Engineer: A tyrosine sits on a loop of our target, a DUF6894 domain-containing protein from Nitrobacteraceae. How does this 93-residue minibinder meet it?

Target: MPKYHFEIVDDYRLEDPIGQELHDADQAMTVANDIAKQIATDVVSESARNVVVIDDSGTEVYQTPISCEGKA

Starting binder: SRKEKFLERLKEAAEEAKREGRRELEGVDKEGNIYRFVITSEGDNLVFEVENPNGEVVLQARVPKDEEIVNRELRTLLDMAEPKFGMVFEVIN

Backbone model:
């Protein structure tokens, strides 16, 4: 199973050094979107932030912004 | 809420780590597996680490000791752990 690393990139980097085995890139995208949604509802930030998905080769395969205005 | 209570414990642990160098808490996923939340003081920074039941570091961050930054990044850490590992943040200790 492919392995994907999820990182939060803002003023400070939150890293996922071991990664997570997922079925495919579509599943990784779903996980990244869930993380971005959760952070957007709970954490207010003045700076742009992104959830970045990195595969085992070190390639960024997906990126999604965490909306500053996405909270309810 | 269990998440907010766990976050308050982490904030306290961060303040204790600033003075004592290191503090740990335990969190639980929905299957009952124990993850360790470790906060360590390194110079002008705090280092956050989350260890899985096998002792592997599955999340990490290095942040300045500024209270607002620490508290914001601790909440972000929980918001990542929740969907990624199925954490339910039940306080064990």
């Amino acid at each position: 199973m492919p392995k994907y690393h999820f990182e939060i990139v803002d003023d400070y980097r939150l890293e996922d050094p071991i990664g997570q085995e997922l079925h495919d890139a579509d599943q990784a995208m779903t996980v990244a979107n869930d993380i971005a949604k959760q952070i957007a509802t709970d954490v207010v930030s003045e700076s742009a932030r992104n959830v970045v998905v990195i595969d085992d080769s070190g390639t960024e395969v997906y990126q999604t912004p965490i909306s500053c205005e996405g909270k309810a | 809420s269990r998440k907010e209570k766990f976050l308050e414990r982490l904030k306290e642990a961060a303040e204790e780590a600033k003075r004592e160098g290191r503090r740990e808490l335990e969190g639980v996923d929905k299957e009952g597996n124990i993850y360790r939340f470790v906060i360590t003081s390194e110079g002008d920074n705090l280092v956050f680490e989350v260890e899985n039941p096998n002792g592997e570091v599955v999340l990490q961050a290095r942040v300045p000791k500024d209270e607002e930054i620490v508290n914001r990044e601790l909440r972000t850490l929980l918001d990542m752990a929740e969907p990624k590992f199925g954490m339910v943040f039940e306080v064990i200790n």

Analyst: Binder strand 4 and helix 2 both touch that tyrosine, Y12. The strand follows the loop, while the helix covers a hydrophobic target patch of F6, I8, L14, I35 and I39, bordered by acidic residues. All structures and binding changes here are predictions, not measurements. Each round edits the template, the best design so far.

Engineer: Binder L77, in helix 2, touches target L14. What happens to binding with L77→R?

Analyst: Predicted binding stays put. Arginine still touches target L14 and hydrogen-bonds to the E15 backbone, but contacts with target I18 disappear, perhaps cancelling any gain.

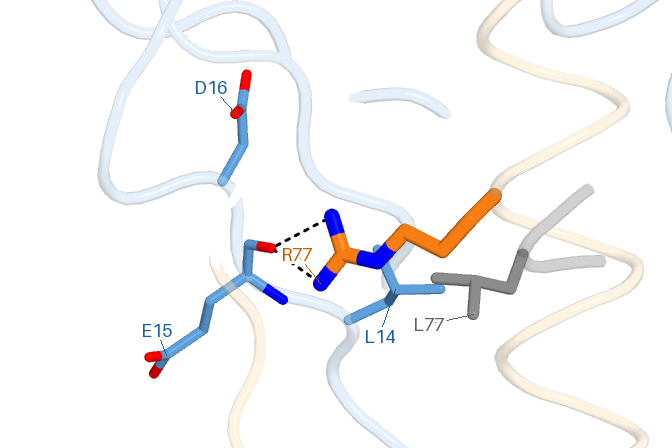
L77→R beside target L14, E15 and D16, with the old side chain gray, the new one orange and target residues blue. Here and below, any dashes link polar atoms that lie close in one sampled model; a bond that most other predictions lack is treated as absent in the text.

Engineer: In the same helix, E73 lies by target D10 and Y12, and T76 against target I8 and I39. What is the impact of E73→F + T76→W?

Analyst: Computed binding strength drops sharply. No reliable bound arrangement emerges, so contacts cannot explain it, though the rings may be too bulky.

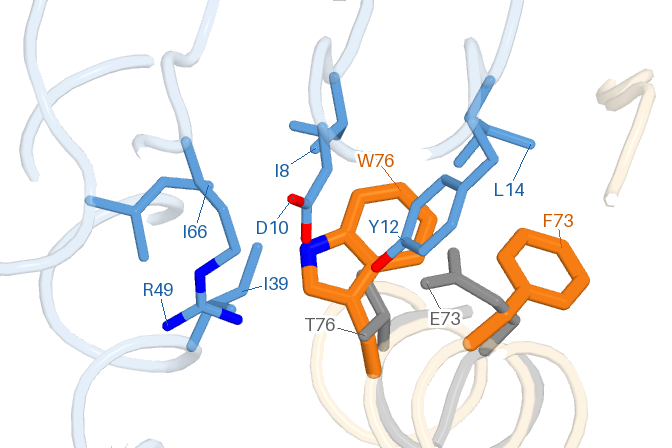
E73→F + T76→W with target I8, D10, Y12, L14, I39 and R49.

Engineer: E73→H removes the acid facing target D10. Would skipping it mean missing a better binder?

Analyst: No, it is predicted to bind about the same. Histidine hydrogen-bonds to target D10 and stays against Y12, so relieving the repulsion seems insufficient.

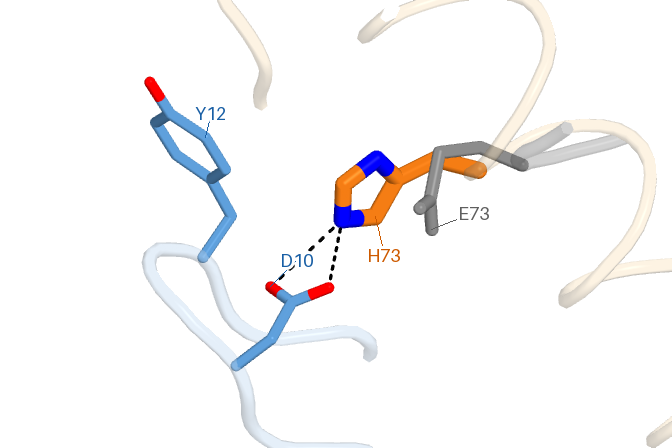
E73→H beside target D10 and Y12.

Engineer: Binder loop residue E56 touches target I18. Q60, in strand 4, hydrogen-bonds to target E15 and touches P17. What happens with E56→G + Q60→Y?

Analyst: Modelled binding hardly moves. Glycine only grazes target I18, while tyrosine rests on target E15 and P17. The backbone-to-backbone bond with E15 survives and may matter more than the side chain.

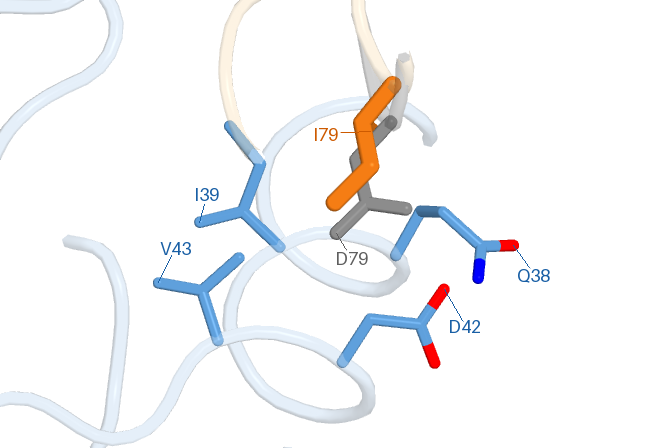
D79→I beside target Q38, I39, D42 and V43.



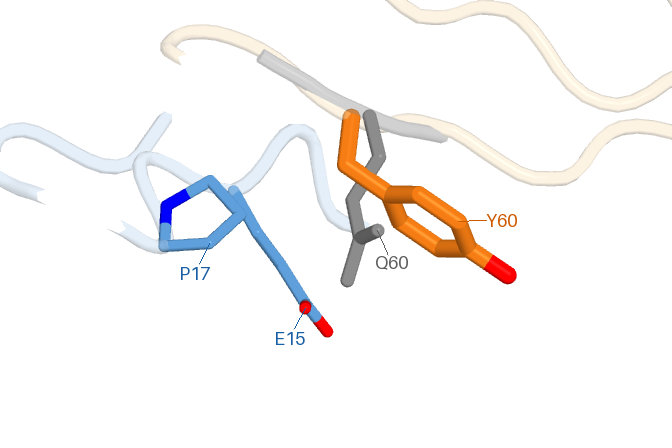
Q60→Y beside target E15 and P17.

Engineer: One round comes just before that pair, on the same template. Binder D79, in helix 2, touches target Q38, I39 and the like-charged D42. How does D79→I affect binding?

Analyst: Predicted strength is about the same. Isoleucine keeps those contacts without the repulsion, but binder R75 and T76 lose some packing, which may offset the benefit.

Engineer: Binder K84, in helix 2, forms a salt bridge with target D16 and a hydrogen bond with Q20, and binder E73 still faces target D10. Would dropping E73→K + K84→M forfeit a better binder?

Analyst: Yes, predicted binding is far better, and this becomes the template. K73 forms a salt bridge with target D10 and hydrogen-bonds to the Y12 backbone. M84 nestles among target F6, D16, Q20 and I35. Charge pairing and wider hydrophobic coverage could both contribute, but this round cannot separate them.

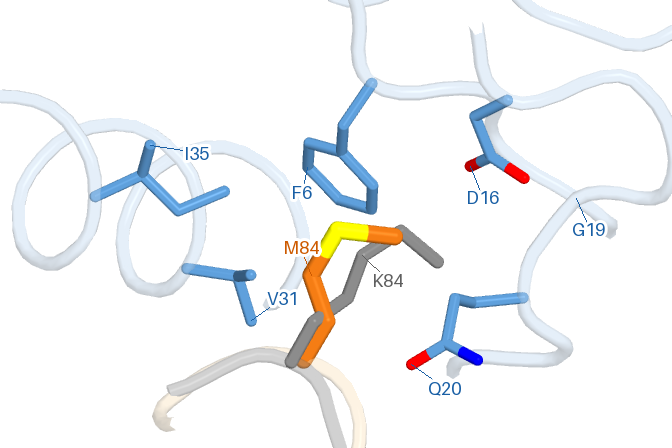
K84→M among target F6, D16, Q20, V31 and I35.

Engineer: With binder K73 now paired with target D10, what happens with K73→Q?

Analyst: Predicted binding decreases. Glutamine keeps the bond to the target Y12 backbone but loses the salt bridge and the packing against Y12, suggesting that lysine's charge and reach help.

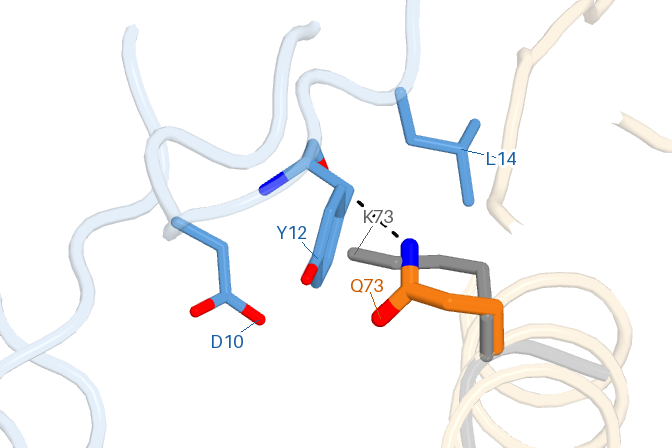
K73→Q near target D10, Y12 and L14.

Engineer: Binder K3, in helix 1, makes a salt bridge with target D42. What is the impact of K3→N?

Analyst: Computed strength is essentially unaffected. Asparagine has no lasting target contact, so that bridge appears dispensable.

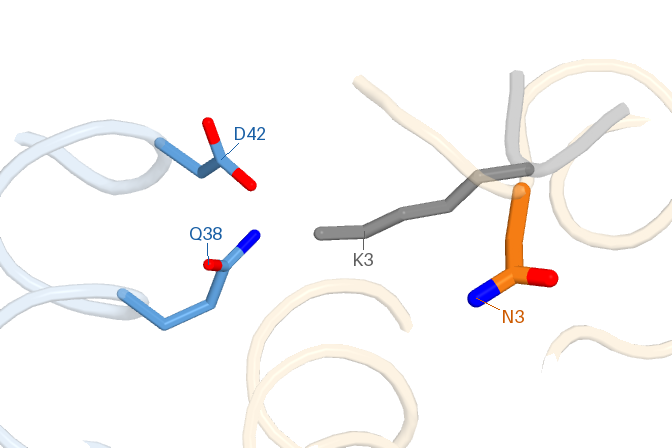
K3→N with target Q38 and D42.

Engineer: Back to binder D79, against target Q38, I39 and D42. Is D79→Y worth keeping?

Analyst: No, predicted binding declines. Tyrosine retains target Q38 and I39 but leaves D42. Binder R72 and R75 lose target V43, and binder K3 loses its bridge, so the ring may displace its neighbours.

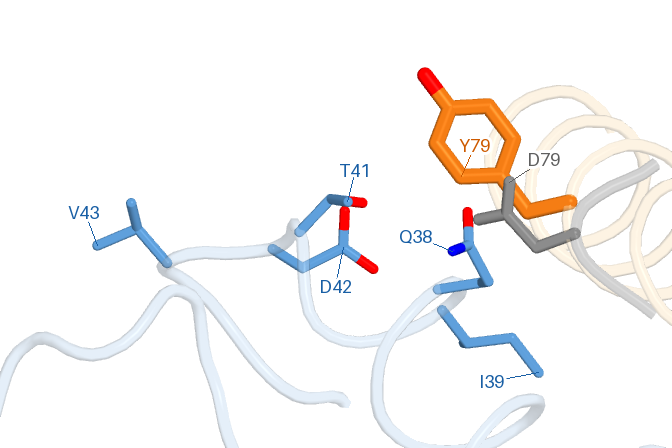
D79→Y beside target Q38, I39, D42 and V43.

Engineer: In the template's helix 2, I69 touches target Y12 and T76 touches target I39. What happens with I69→Y + T76→F?

Analyst: Modelled binding falls steeply. Y69 stays on target Y12, and F76 reaches target I8, I39, V43 and R49. However, binder R72 and R75 lose target V43, and R72 approaches the target's positive R49. Crowding at 76 is plausible, though the edits are not separated.

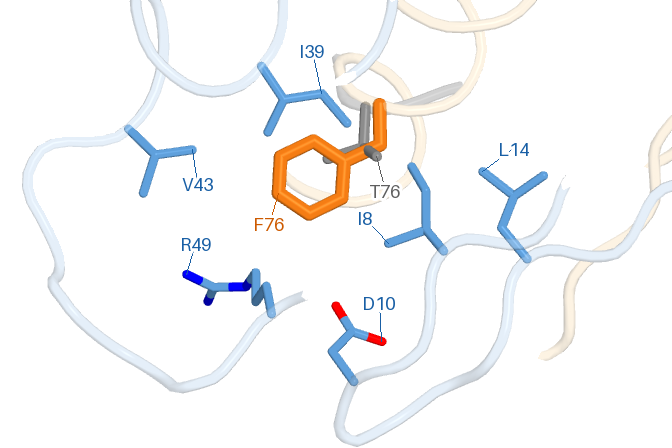
T76→F among target I8, L14, I39, V43 and R49.

Engineer: How does T76→R alone, at that contact with target I39, affect binding?

Analyst: Predicted strength decreases greatly, despite a salt bridge to target D10 and a hydrogen bond to S47. Binder R72 and R75 again lose target V43. This spot probably needs a small side chain, whatever bonds a large one offers.

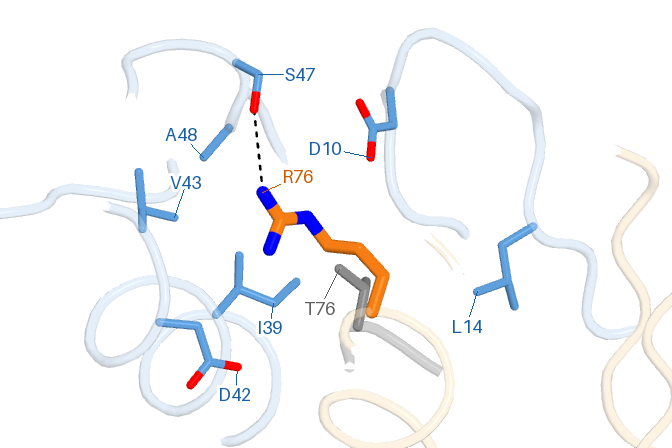
T76→R among target D10, I39, V43 and S47.

Engineer: Binder V58, in strand 4, touches target I18. M80, in helix 2, sits on target F6, I8, L14 and I35. Would omitting V58→I + M80→F be a loss?

Analyst: No, computed binding is far worse. Both residues keep their partners, though binder L59 loses target L14 and binder R72 shifts from target V43 to V44. A rigid ring may fit the patch less well than flexible methionine, but V58→I could share the blame.

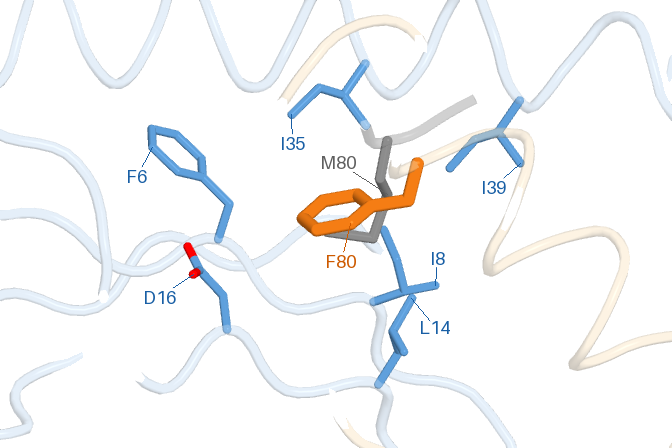
M80→F against target F6, I8, L14 and I35.

Engineer: Binder P83, late in helix 2, touches target I35. What happens with P83→V?

Analyst: Predicted binding increases, and V83 joins the template. Valine meets D34, I35 and Q38 on the target helix. Broader packing probably helps, and replacing proline may also steady the binder helix.

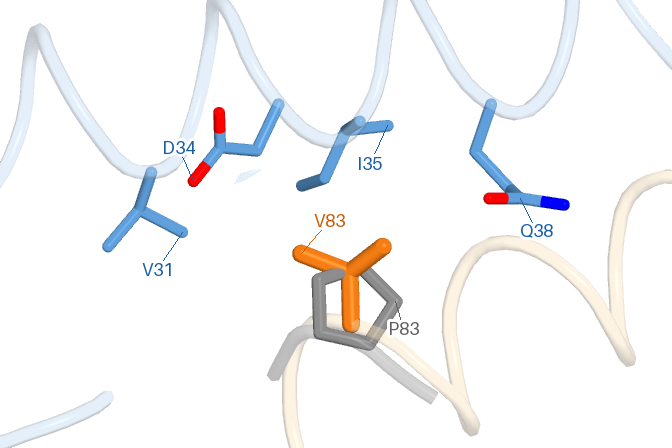
P83→V beside target V31, D34, I35 and Q38.

Engineer: Binder K73 holds target D10 and Y12, while M84 touches target F6, D16, Q20 and I35. What is the impact of K73→M + M84→R?

Analyst: Expected strength is about unchanged. M73 gives up those partners for target L14. R84 keeps target F6 and I35, forms a salt bridge with D16 and hydrogen-bonds to Q20. The new bridge may compensate for the lost one.

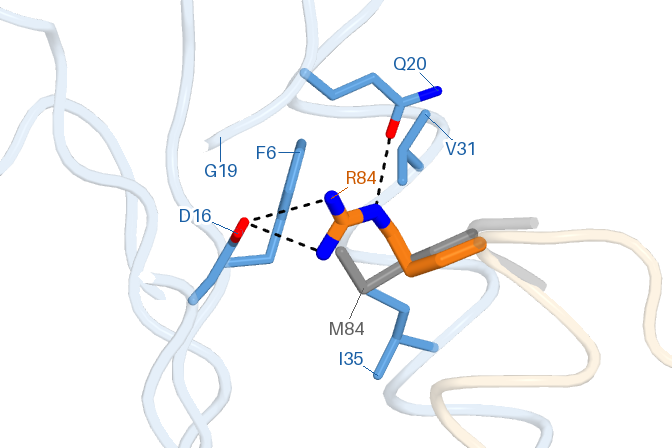
M84→R among target F6, D16, Q20 and I35.

Engineer: Binder Q60 bonds to target E15 through both backbone and side chain. Would skipping Q60→V miss a better binder?

Analyst: No, predicted binding is similar. Valine touches target E15 and P17 and preserves the backbone bond, again suggesting that the side chain is secondary.

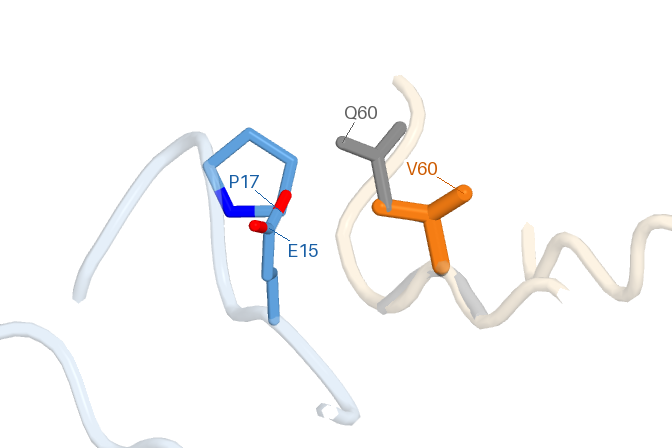
Q60→V beside target E15 and P17.

Engineer: With binder Q60 on target E15 and binder M80 in the hydrophobic patch, what happens with Q60→H + M80→W?

Analyst: Modelled binding drops a long way. H60 keeps the bonds to target E15. W80 spreads onto target E7 and D16, while binder L59 and M84 lose D16. Since position 60 tolerates other edits, tryptophan's bulk is the likelier cause.

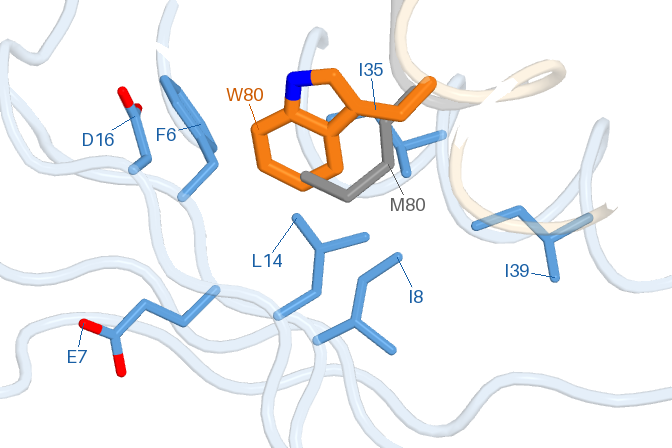
M80→W among target F6, E7, I8, L14, D16 and I35.

Engineer: Binder K11, in helix 1, has no persistent target contact. How does K11→M affect binding?

Analyst: Predicted strength increases, and M11 enters the template. It makes no lasting target contact either. Binder T76 gains target L14 as binder L77 loses it, but the contacts do not explain the improvement.

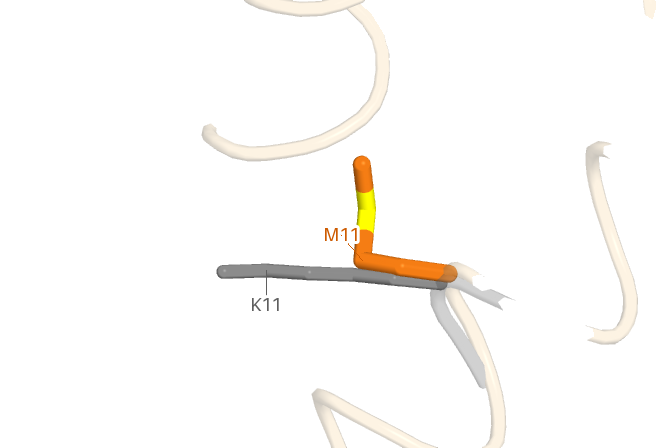
K11→M, with no target residue close enough to draw.

Engineer: Binder R62, in strand 4, brushes target Y12 and R13, and R75, in helix 2, touches target V43. Would leaving out R62→K + R75→F cost anything?

Analyst: No, computed binding is about the same. K62 remains marginal, and F75 lies against target D42 and V43, apparently substituting for arginine's packing.

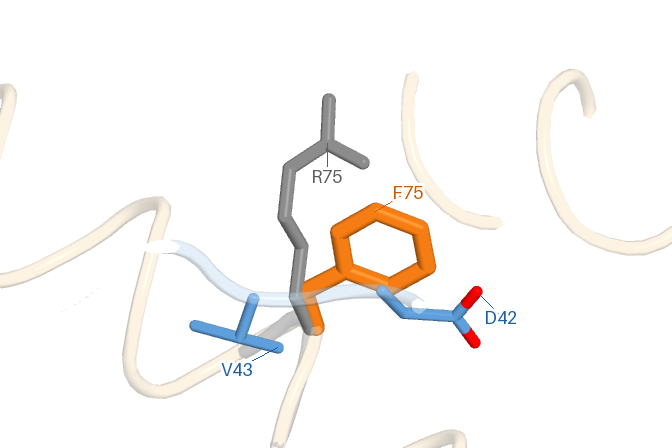
R75→F beside target D42 and V43.

Engineer: Which design comes out best?

Analyst: The one carrying K11→M + E73→K + P83→V + K84→M. It is predicted to bind far better than the start, with a confidently modelled interface.

Final binder: SRKEKFLERLMEAAEEAKREGRRELEGVDKEGNIYRFVITSEGDNLVFEVENPNGEVVLQARVPKDEEIVNRKLRTLLDMAEVMFGMVFEVIN

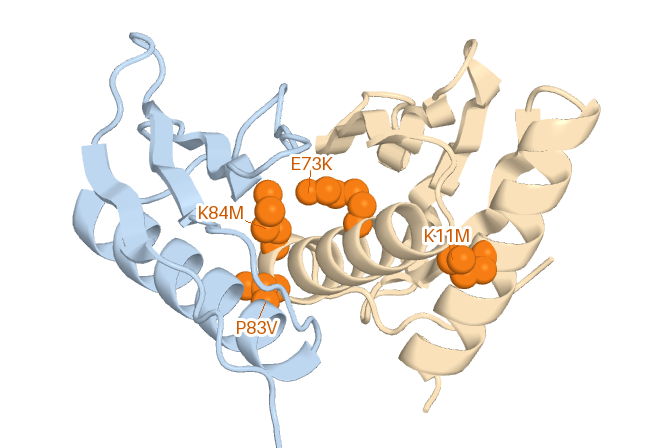
The final complex, with the target pale blue, the binder pale orange and side chains that differ from the start as orange spheres.

Engineer: So what does this target want from a binder?

Analyst: The predictions favor a helix fitted closely to the hydrophobic patch, with small threonine at binder position 76, flexible methionine at 80 and valine at 83. They favor lysine at 73, facing target D10 and Y12, alongside methionine at 84, reaching target F6 and I35, although binder M73 with R84 does about as well. Strand 4 keeps a backbone bond to target E15 while accepting varied side chains at 60. Methionine at 11 helps for unclear reasons.

They disfavor bulk at binder position 76, tyrosine at 79, glutamine in place of K73 and, judging from paired edits, aromatic rings at 80. Extra contacts tend not to pay when neighbouring residues lose their hold on target V43 or D16.